User: The target is NAD(+) diphosphatase from Lactobacillaceae.

Target sequence: MPCRSCGHKIYPEISPVIVVAITNGDKILLTKFLTGYKKHALLSGYVEIGETLEDTIKREVSEEVGLSVHNIRYYSSQPRAFTHSLLMGFTAELDKDLAINLETDELSKAQWFERDNIPHDDKTLSLTWNMIEAFRNHEF

Starting minibinder: SSKELEEIANEMVSEMRNFEGRGDELARRLLSILSKMSPKDAKRAMKELLDFLREAEEKHPDDNDSLTELKLFLKFVRNQ

All structures and binding effects discussed here are predicted by computation rather than measured.

If p.Glu69Leu were made in the binder, would binding suffer?

Advisor: Yes, binding is predicted to suffer. Glu69, on the binder's fourth helix, forms a salt bridge with target Arg80 and hydrogen-bonds to the target's Phe82 and Thr83 backbone and Thr83 side chain. Leucine's side chain can do none of this, which probably explains why the variant has no reliable pose. The starting design remains the incumbent, the best so far.

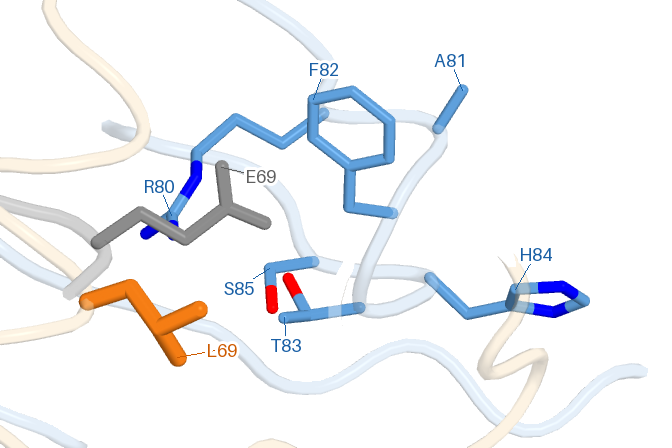
The p.Glu69Leu change, with the old side chain gray, the new one orange, and target residues including Arg80, Phe82 and Thr83 blue. Dashes in these pictures mark polar contacts in a single prediction; the text follows the consensus of the predictions, so the two can differ.

User: For p.Leu72Glu, which way does binding move?

Advisor: Downward: predicted binding deteriorates. Binder Leu72, also on helix 4, rests against target Val17, Ser44, Gly45 and Tyr46. The variant cannot be placed with confidence, but burying a charge against this largely nonpolar patch is likely costly.

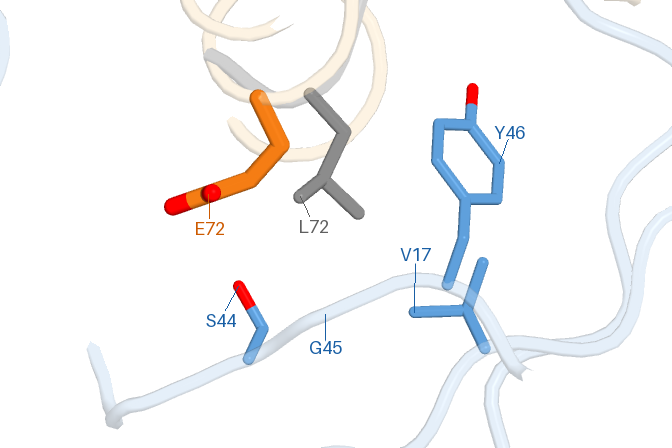
The p.Leu72Glu variant laid onto the incumbent's pose, with target Val17, Ser44, Gly45 and Tyr46.

User: What is the expected outcome of p.Lys71Thr relative to the incumbent?

Advisor: Binding is likely impaired. Lys71 on binder helix 4 lies against target Phe33 and hydrogen-bonds to target Ser44. Threonine is probably too short to do both, though its contacts are uncertain.

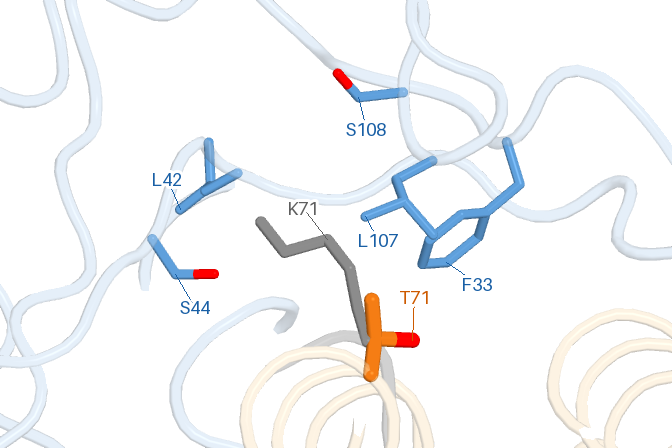
The p.Lys71Thr change near target Phe33, Ser44 and Leu107.

User: Characterise the effect of p.Phe73Ile on binding.

Advisor: Neutral: predicted binding is about the same, so the incumbent stays. Phe73 on binder helix 4 contacts target Phe82 and Thr83, whereas isoleucine only grazes target Tyr46. Binder Glu69 also loses its hydrogen bond to the target's Phe82 backbone. Apparently neither that bond nor the aromatic ring is essential.

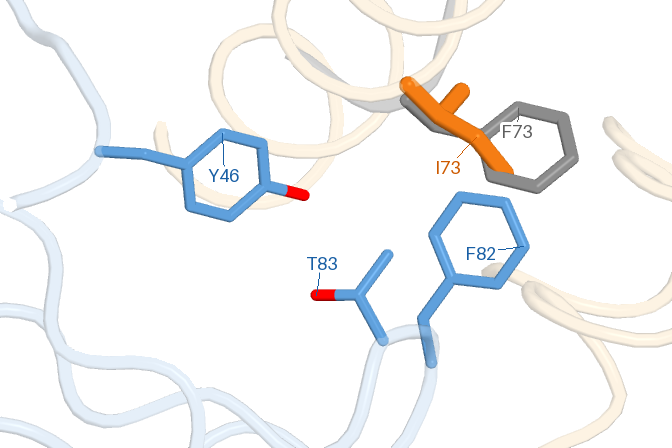
The p.Phe73Ile change with target Tyr46, Phe82 and Thr83.

User: Is p.Leu70Met a stronger binder than the incumbent, or a weaker one?

Advisor: Neither; it is predicted to bind comparably and is not kept. Both side chains at this helix 4 position meet target Phe33, as suits a swap between nonpolar residues. Binder Leu74 gains contact with target Leu107, while binder Glu69 loses its hold on target Thr83, and these shifts may cancel.

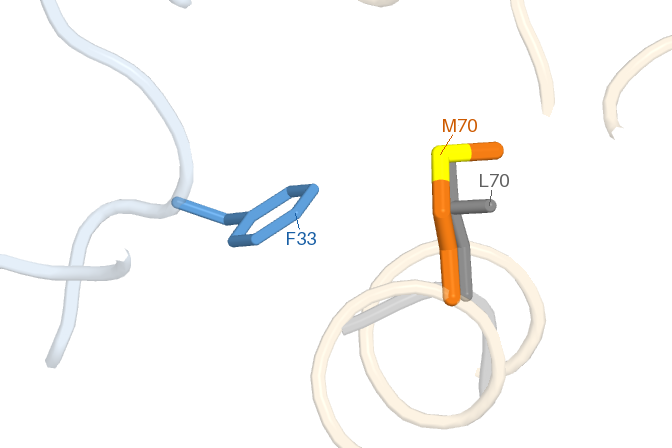
The p.Leu70Met change beside target Phe33.

User: Would binding suffer with p.Phe19His?

Advisor: Yes, it is expected to suffer. Phe19, in the loop after the binder's first helix, leans on target Ala81. No dependable pose emerges with histidine, whose more polar ring may suit this spot less well or support the loop poorly.

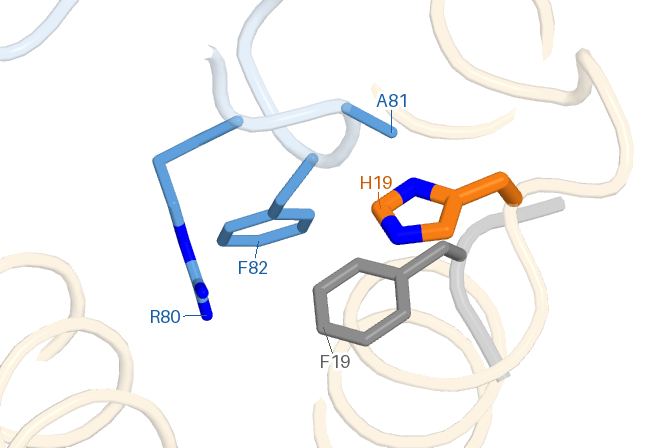
The p.Phe19His variant laid onto the incumbent's pose, near target Arg80, Ala81 and Phe82.

User: In which direction, if any, does p.Phe19Asp/p.Arg54Tyr shift binding?

Advisor: Downward in the predictions. Aspartate replaces the ring that meets target Ala81. Arg54, on binder helix 3, hydrogen-bonds to the target's Thr35 backbone and contacts target Tyr37, an arrangement tyrosine may not reproduce. The new pose is unresolved, and neither change can be blamed alone.

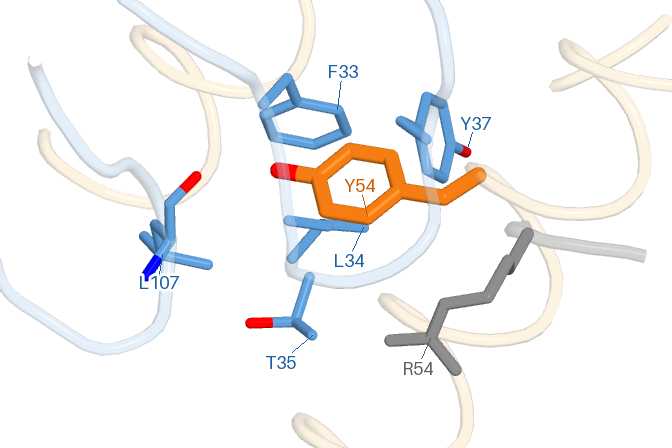
The p.Arg54Tyr change laid onto the incumbent's pose, with target Leu34, Thr35 and Tyr37.

User: Report the expected outcome of p.Pro61Leu/p.Lys75Arg against the incumbent.

Advisor: Likely impaired. Pro61, in the binder loop before helix 4, only brushes target Lys39. Lys75 on that helix pairs with target Glu64 and lies against target Leu107. Losing proline may loosen the loop, or arginine may fit poorly despite keeping the charge. With both changed and no trustworthy pose, the cause stays open.

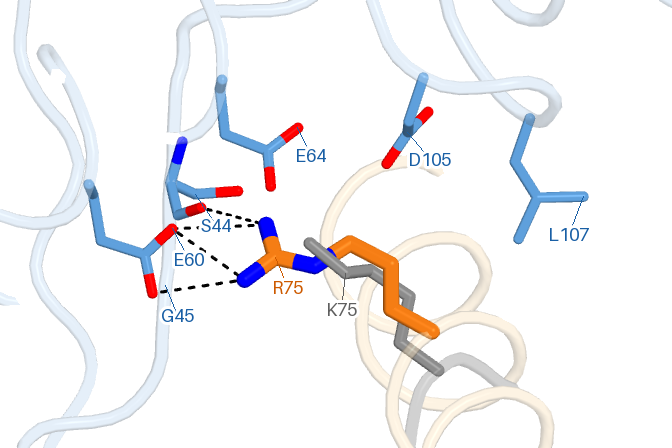
The p.Lys75Arg change among target Glu64, Asp105 and Leu107.

User: How would you characterise p.Arg54Asp/p.Thr68Val?

Advisor: Unfavourable: modelled binding suffers. Aspartate reverses binder Arg54's charge and is probably too short to reach the target's Thr35 backbone. Valine removes the hydroxyl of Thr68 on binder helix 4, which lightly touches target Val19, Ala41, Ser44 and Thr128. Either could matter, and the variant's placement is unclear.

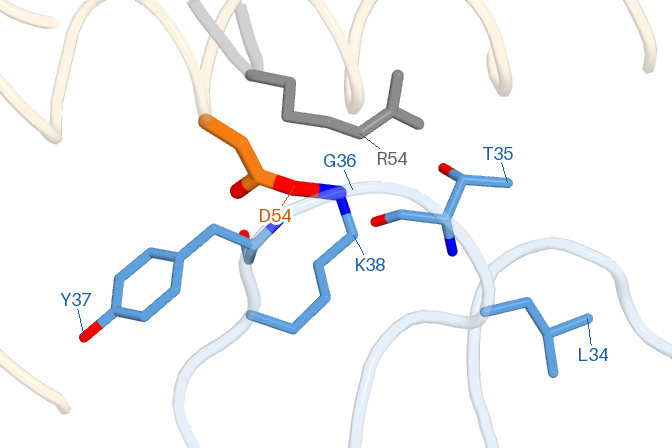
The p.Arg54Asp change by target Thr35, Gly36 and Tyr37.

User: Which describes p.Gly23Asp better, stronger or weaker?

Advisor: A weaker binder, by prediction. Gly23 on binder helix 2 sits just within reach of target Phe82. There may be no room for a charged side chain here, although the variant gives no firm pose to confirm that.

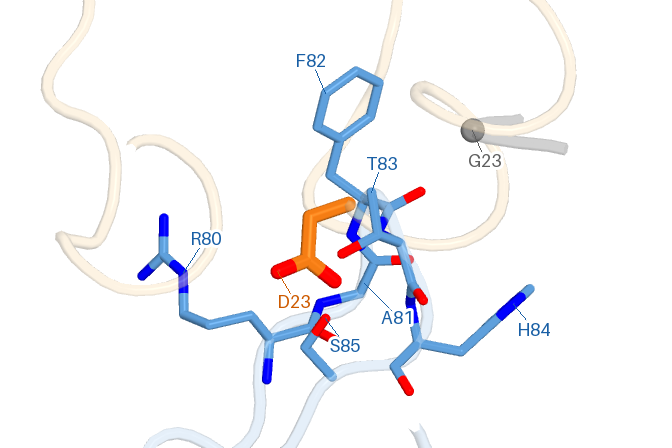
The p.Gly23Asp variant laid onto the incumbent's pose, alongside target Phe82, Thr83 and His84.

User: If p.Lys47Arg were made, would binding suffer?

Advisor: No, it is predicted to hold steady. Lys47 on binder helix 3 has only marginal contact with target Glu106, and arginine finds no lasting partner. The position seems peripheral, and lysine stays.

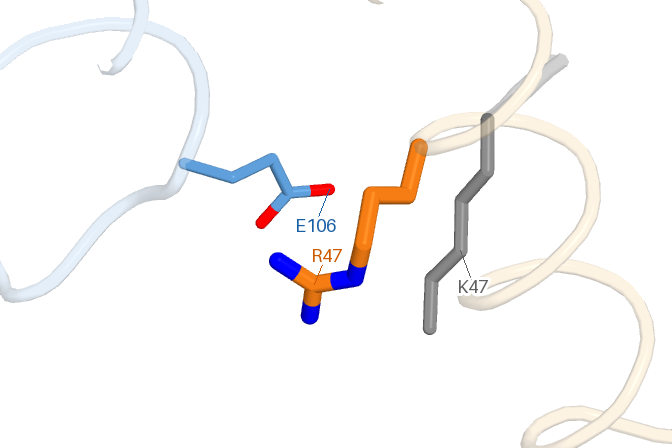
The p.Lys47Arg change with target Glu106.

User: Indicate the direction of any shift in binding for p.Phe19Glu.

Advisor: Downward: computed binding deteriorates. With glutamate replacing the ring beside target Ala81, the binder has no convincing placement. Together with the histidine and aspartate variants, this suggests that binder position 19 prefers a nonpolar residue.

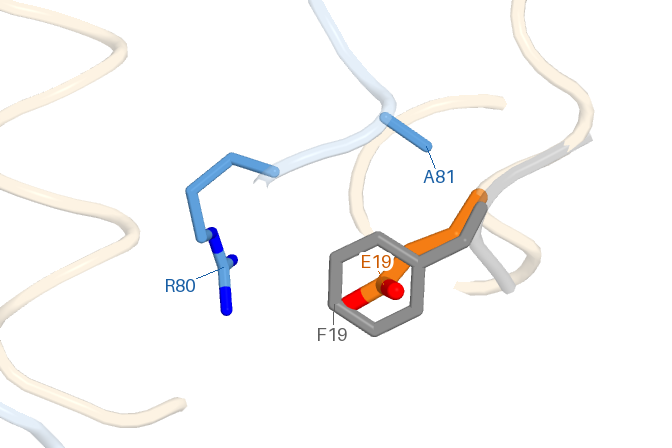
The p.Phe19Glu change near target Arg80 and Ala81.

User: What outcome is expected for p.Asp63Asn?

Advisor: Likely impaired relative to the incumbent. Asp63, in the binder loop leading into helix 4, makes a salt bridge with target Arg80 and touches target Ser126. The new contacts are uncertain, but asparagine is similar in size and neutral, which points to the charge as important.

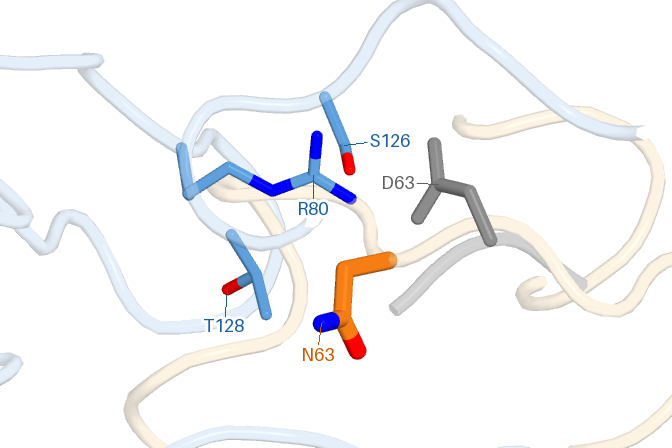
The p.Asp63Asn variant laid onto the incumbent's pose, with target Arg80, Ser126 and Thr128.

User: Characterise the effect of p.Leu70Tyr.

Advisor: Unfavourable: predicted binding suffers. Leucine and methionine both fit against target Phe33, but tyrosine yields no settled pose. Its rigid ring and polar hydroxyl may be hard to accommodate where an aliphatic chain sits comfortably.

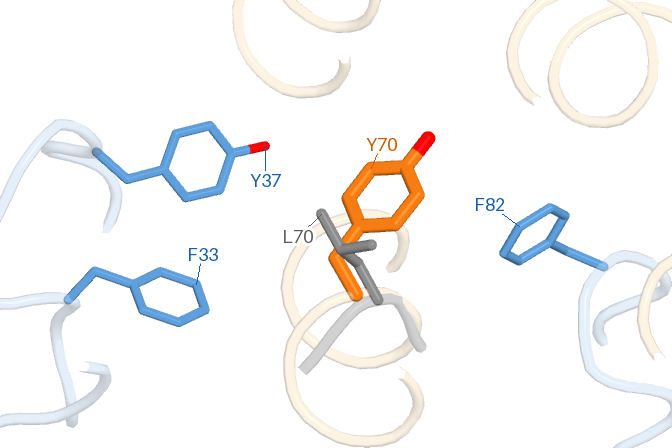
The p.Leu70Tyr change among target Phe33, Tyr37 and Phe82.

User: Is p.Ser66Glu stronger or weaker than the incumbent?

Advisor: Weaker, as modelled. Ser66, early in binder helix 4, hydrogen-bonds to target Arg80. Glutamate might seem a natural partner for arginine, but binder Asp63 and Glu69 already engage it. Another, bulky acid may crowd and repel them, though no reliable structure shows this.

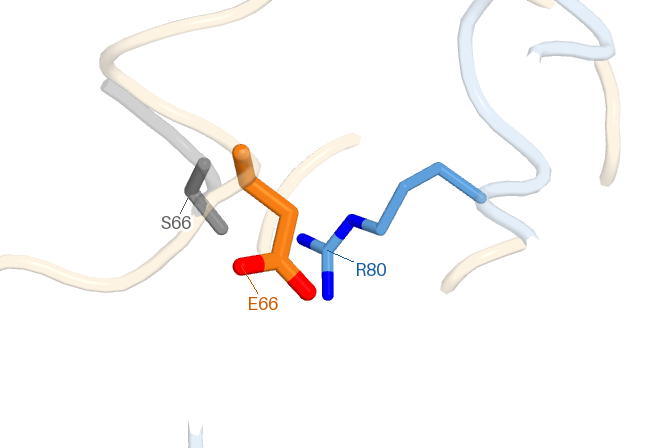
The p.Ser66Glu variant laid onto the incumbent's pose, beside target Arg80.

User: Would p.Glu15Ala make binding suffer?

Advisor: No, predicted binding actually improves greatly, and this variant becomes the incumbent. Both residues, on binder helix 1, touch target Phe82, but alanine removes a charge beside that ring and may let the binder settle closer. Binder Leu26 now reaches target Phe82, binder Thr68 meets target Leu87, and binder Lys71 hydrogen-bonds to the target's Ser44 backbone. Some contacts lapse, including binder Phe19's with target Ala81, so that contact alone may not explain the preference for phenylalanine.

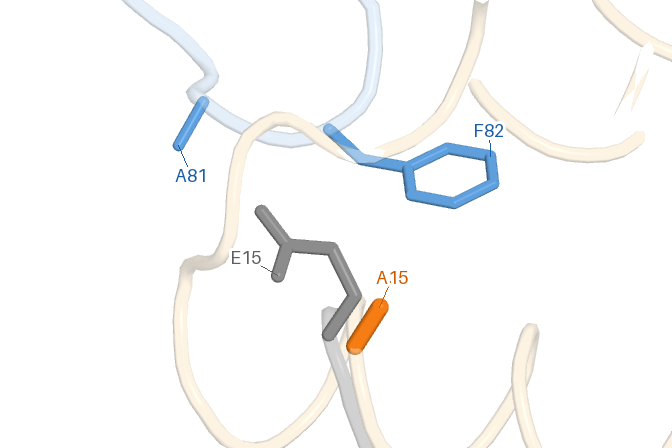
The p.Glu15Ala change by target Ala81 and Phe82.

User: Which way does binding move with p.Glu57Met?

Advisor: Upward: predicted binding improves, and Met57 joins Ala15 in the incumbent. Old and new side chains on binder helix 3 both lie against target Tyr37, but methionine is plausibly the better partner for an aromatic face. Binder Leu50, Arg54 and Glu58 gain contacts with target Phe33, Leu34 and Tyr37 respectively. Target Tyr37 loses its hydrogen bond to the binder's Leu53 backbone and its packing with binder Arg54.

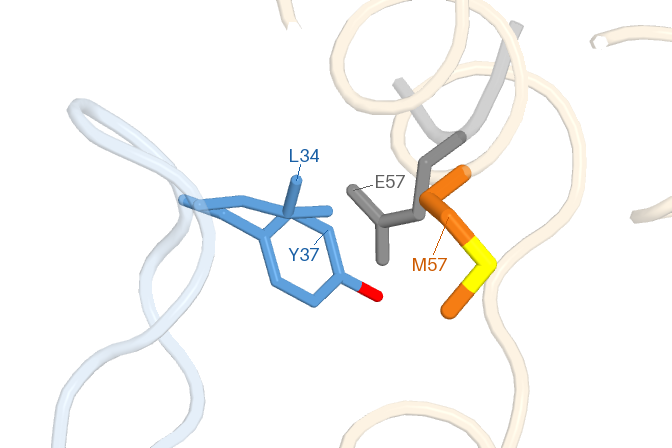
The p.Glu57Met change with target Leu34 and Tyr37.

User: Report the expected outcome of p.Phe76Glu.

Advisor: Likely comparable to the incumbent, so it is not carried forward. Phe76 on binder helix 4 only skims target Tyr46. Glutamate makes fuller contact there, and binder Leu74 reaches target Leu107, yet these additions bring no clear predicted benefit.

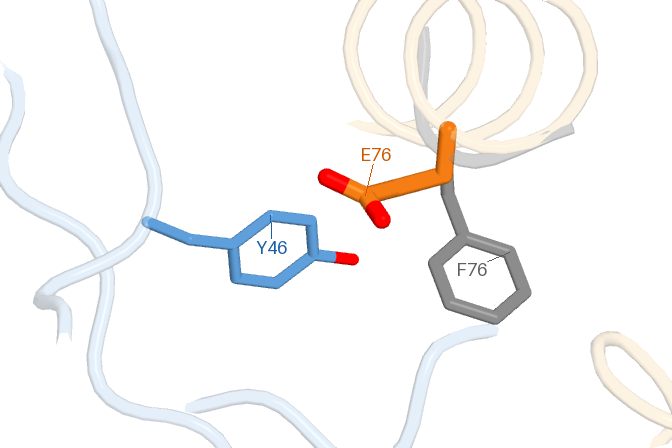
The p.Phe76Glu change beside target Tyr46.

User: How would you characterise p.Asp24His/p.Phe73Leu?

Advisor: Favourable: computed binding improves, and both changes enter the incumbent. On binder helix 2, Asp24 grazes target His84, while histidine lightly touches both it and target Thr83. Leucine at binder position 73 keeps the contact with target Phe82. Binder Asp65 gains a salt bridge with target Arg80, and binder Leu50 and Leu53 meet target Leu34, while binder Leu26 leaves target Phe82. The gain may reflect this wider adjustment, and neither change can be credited alone.

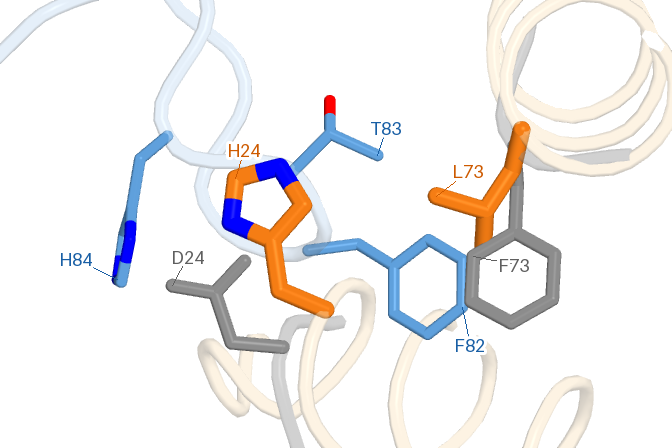
The p.Asp24His/p.Phe73Leu changes near target Phe82, Thr83 and His84.

User: Which design is best overall, and what does this target want from a binder?

Advisor: The best carries p.Glu15Ala/p.Asp24His/p.Glu57Met/p.Phe73Leu. It is predicted to bind far better than the start, with a confidently modelled interface.

Its sequence: SSKELEEIANEMVSAMRNFEGRGHELARRLLSILSKMSPKDAKRAMKELLDFLREAMEKHPDDNDSLTELKLLLKFVRNQ

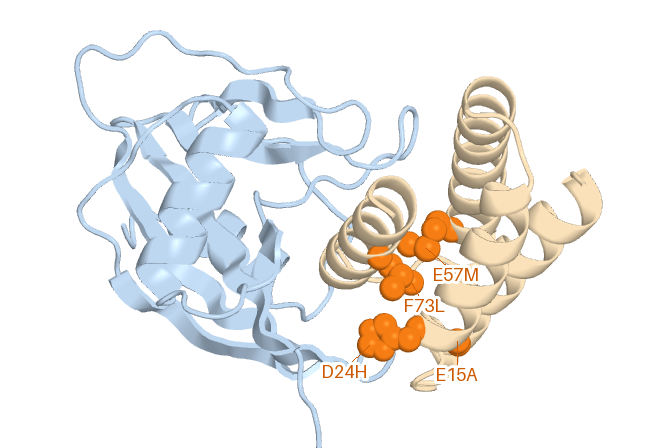
The whole final complex, with the target pale blue, the binder pale orange and side chains that differ from the start as orange spheres.

The predictions favour an interface built on binder helix 4 and the loop before it. Binder Asp63, Asp65 and Glu69 supply negative charge around target Arg80, with a small Ser66 beside them. Binder Lys71 spans target Phe33 and Ser44, and nonpolar binder Leu72 covers target Val17 and Tyr46. Basic binder Lys75 pairs with target Glu64 and, along with binder Arg78, with target Asp105.

Around this core, they favour nonpolar side chains against the target's aromatic rings: binder Ala15 and Leu73 at Phe82, binder Met57 at Tyr37, and leucine or methionine at binder position 70 against Phe33. Binder positions 47, 73 and 76 tolerate the substitutions tried.

In the binder, the predictions argue against neutralising Asp63 or Glu69, shortening Lys71, putting acids at 23, 66 or 72, making Phe19 polar, or placing tyrosine at 70. Keeping Arg54 and Lys75 also looks prudent, though that evidence comes only from paired changes.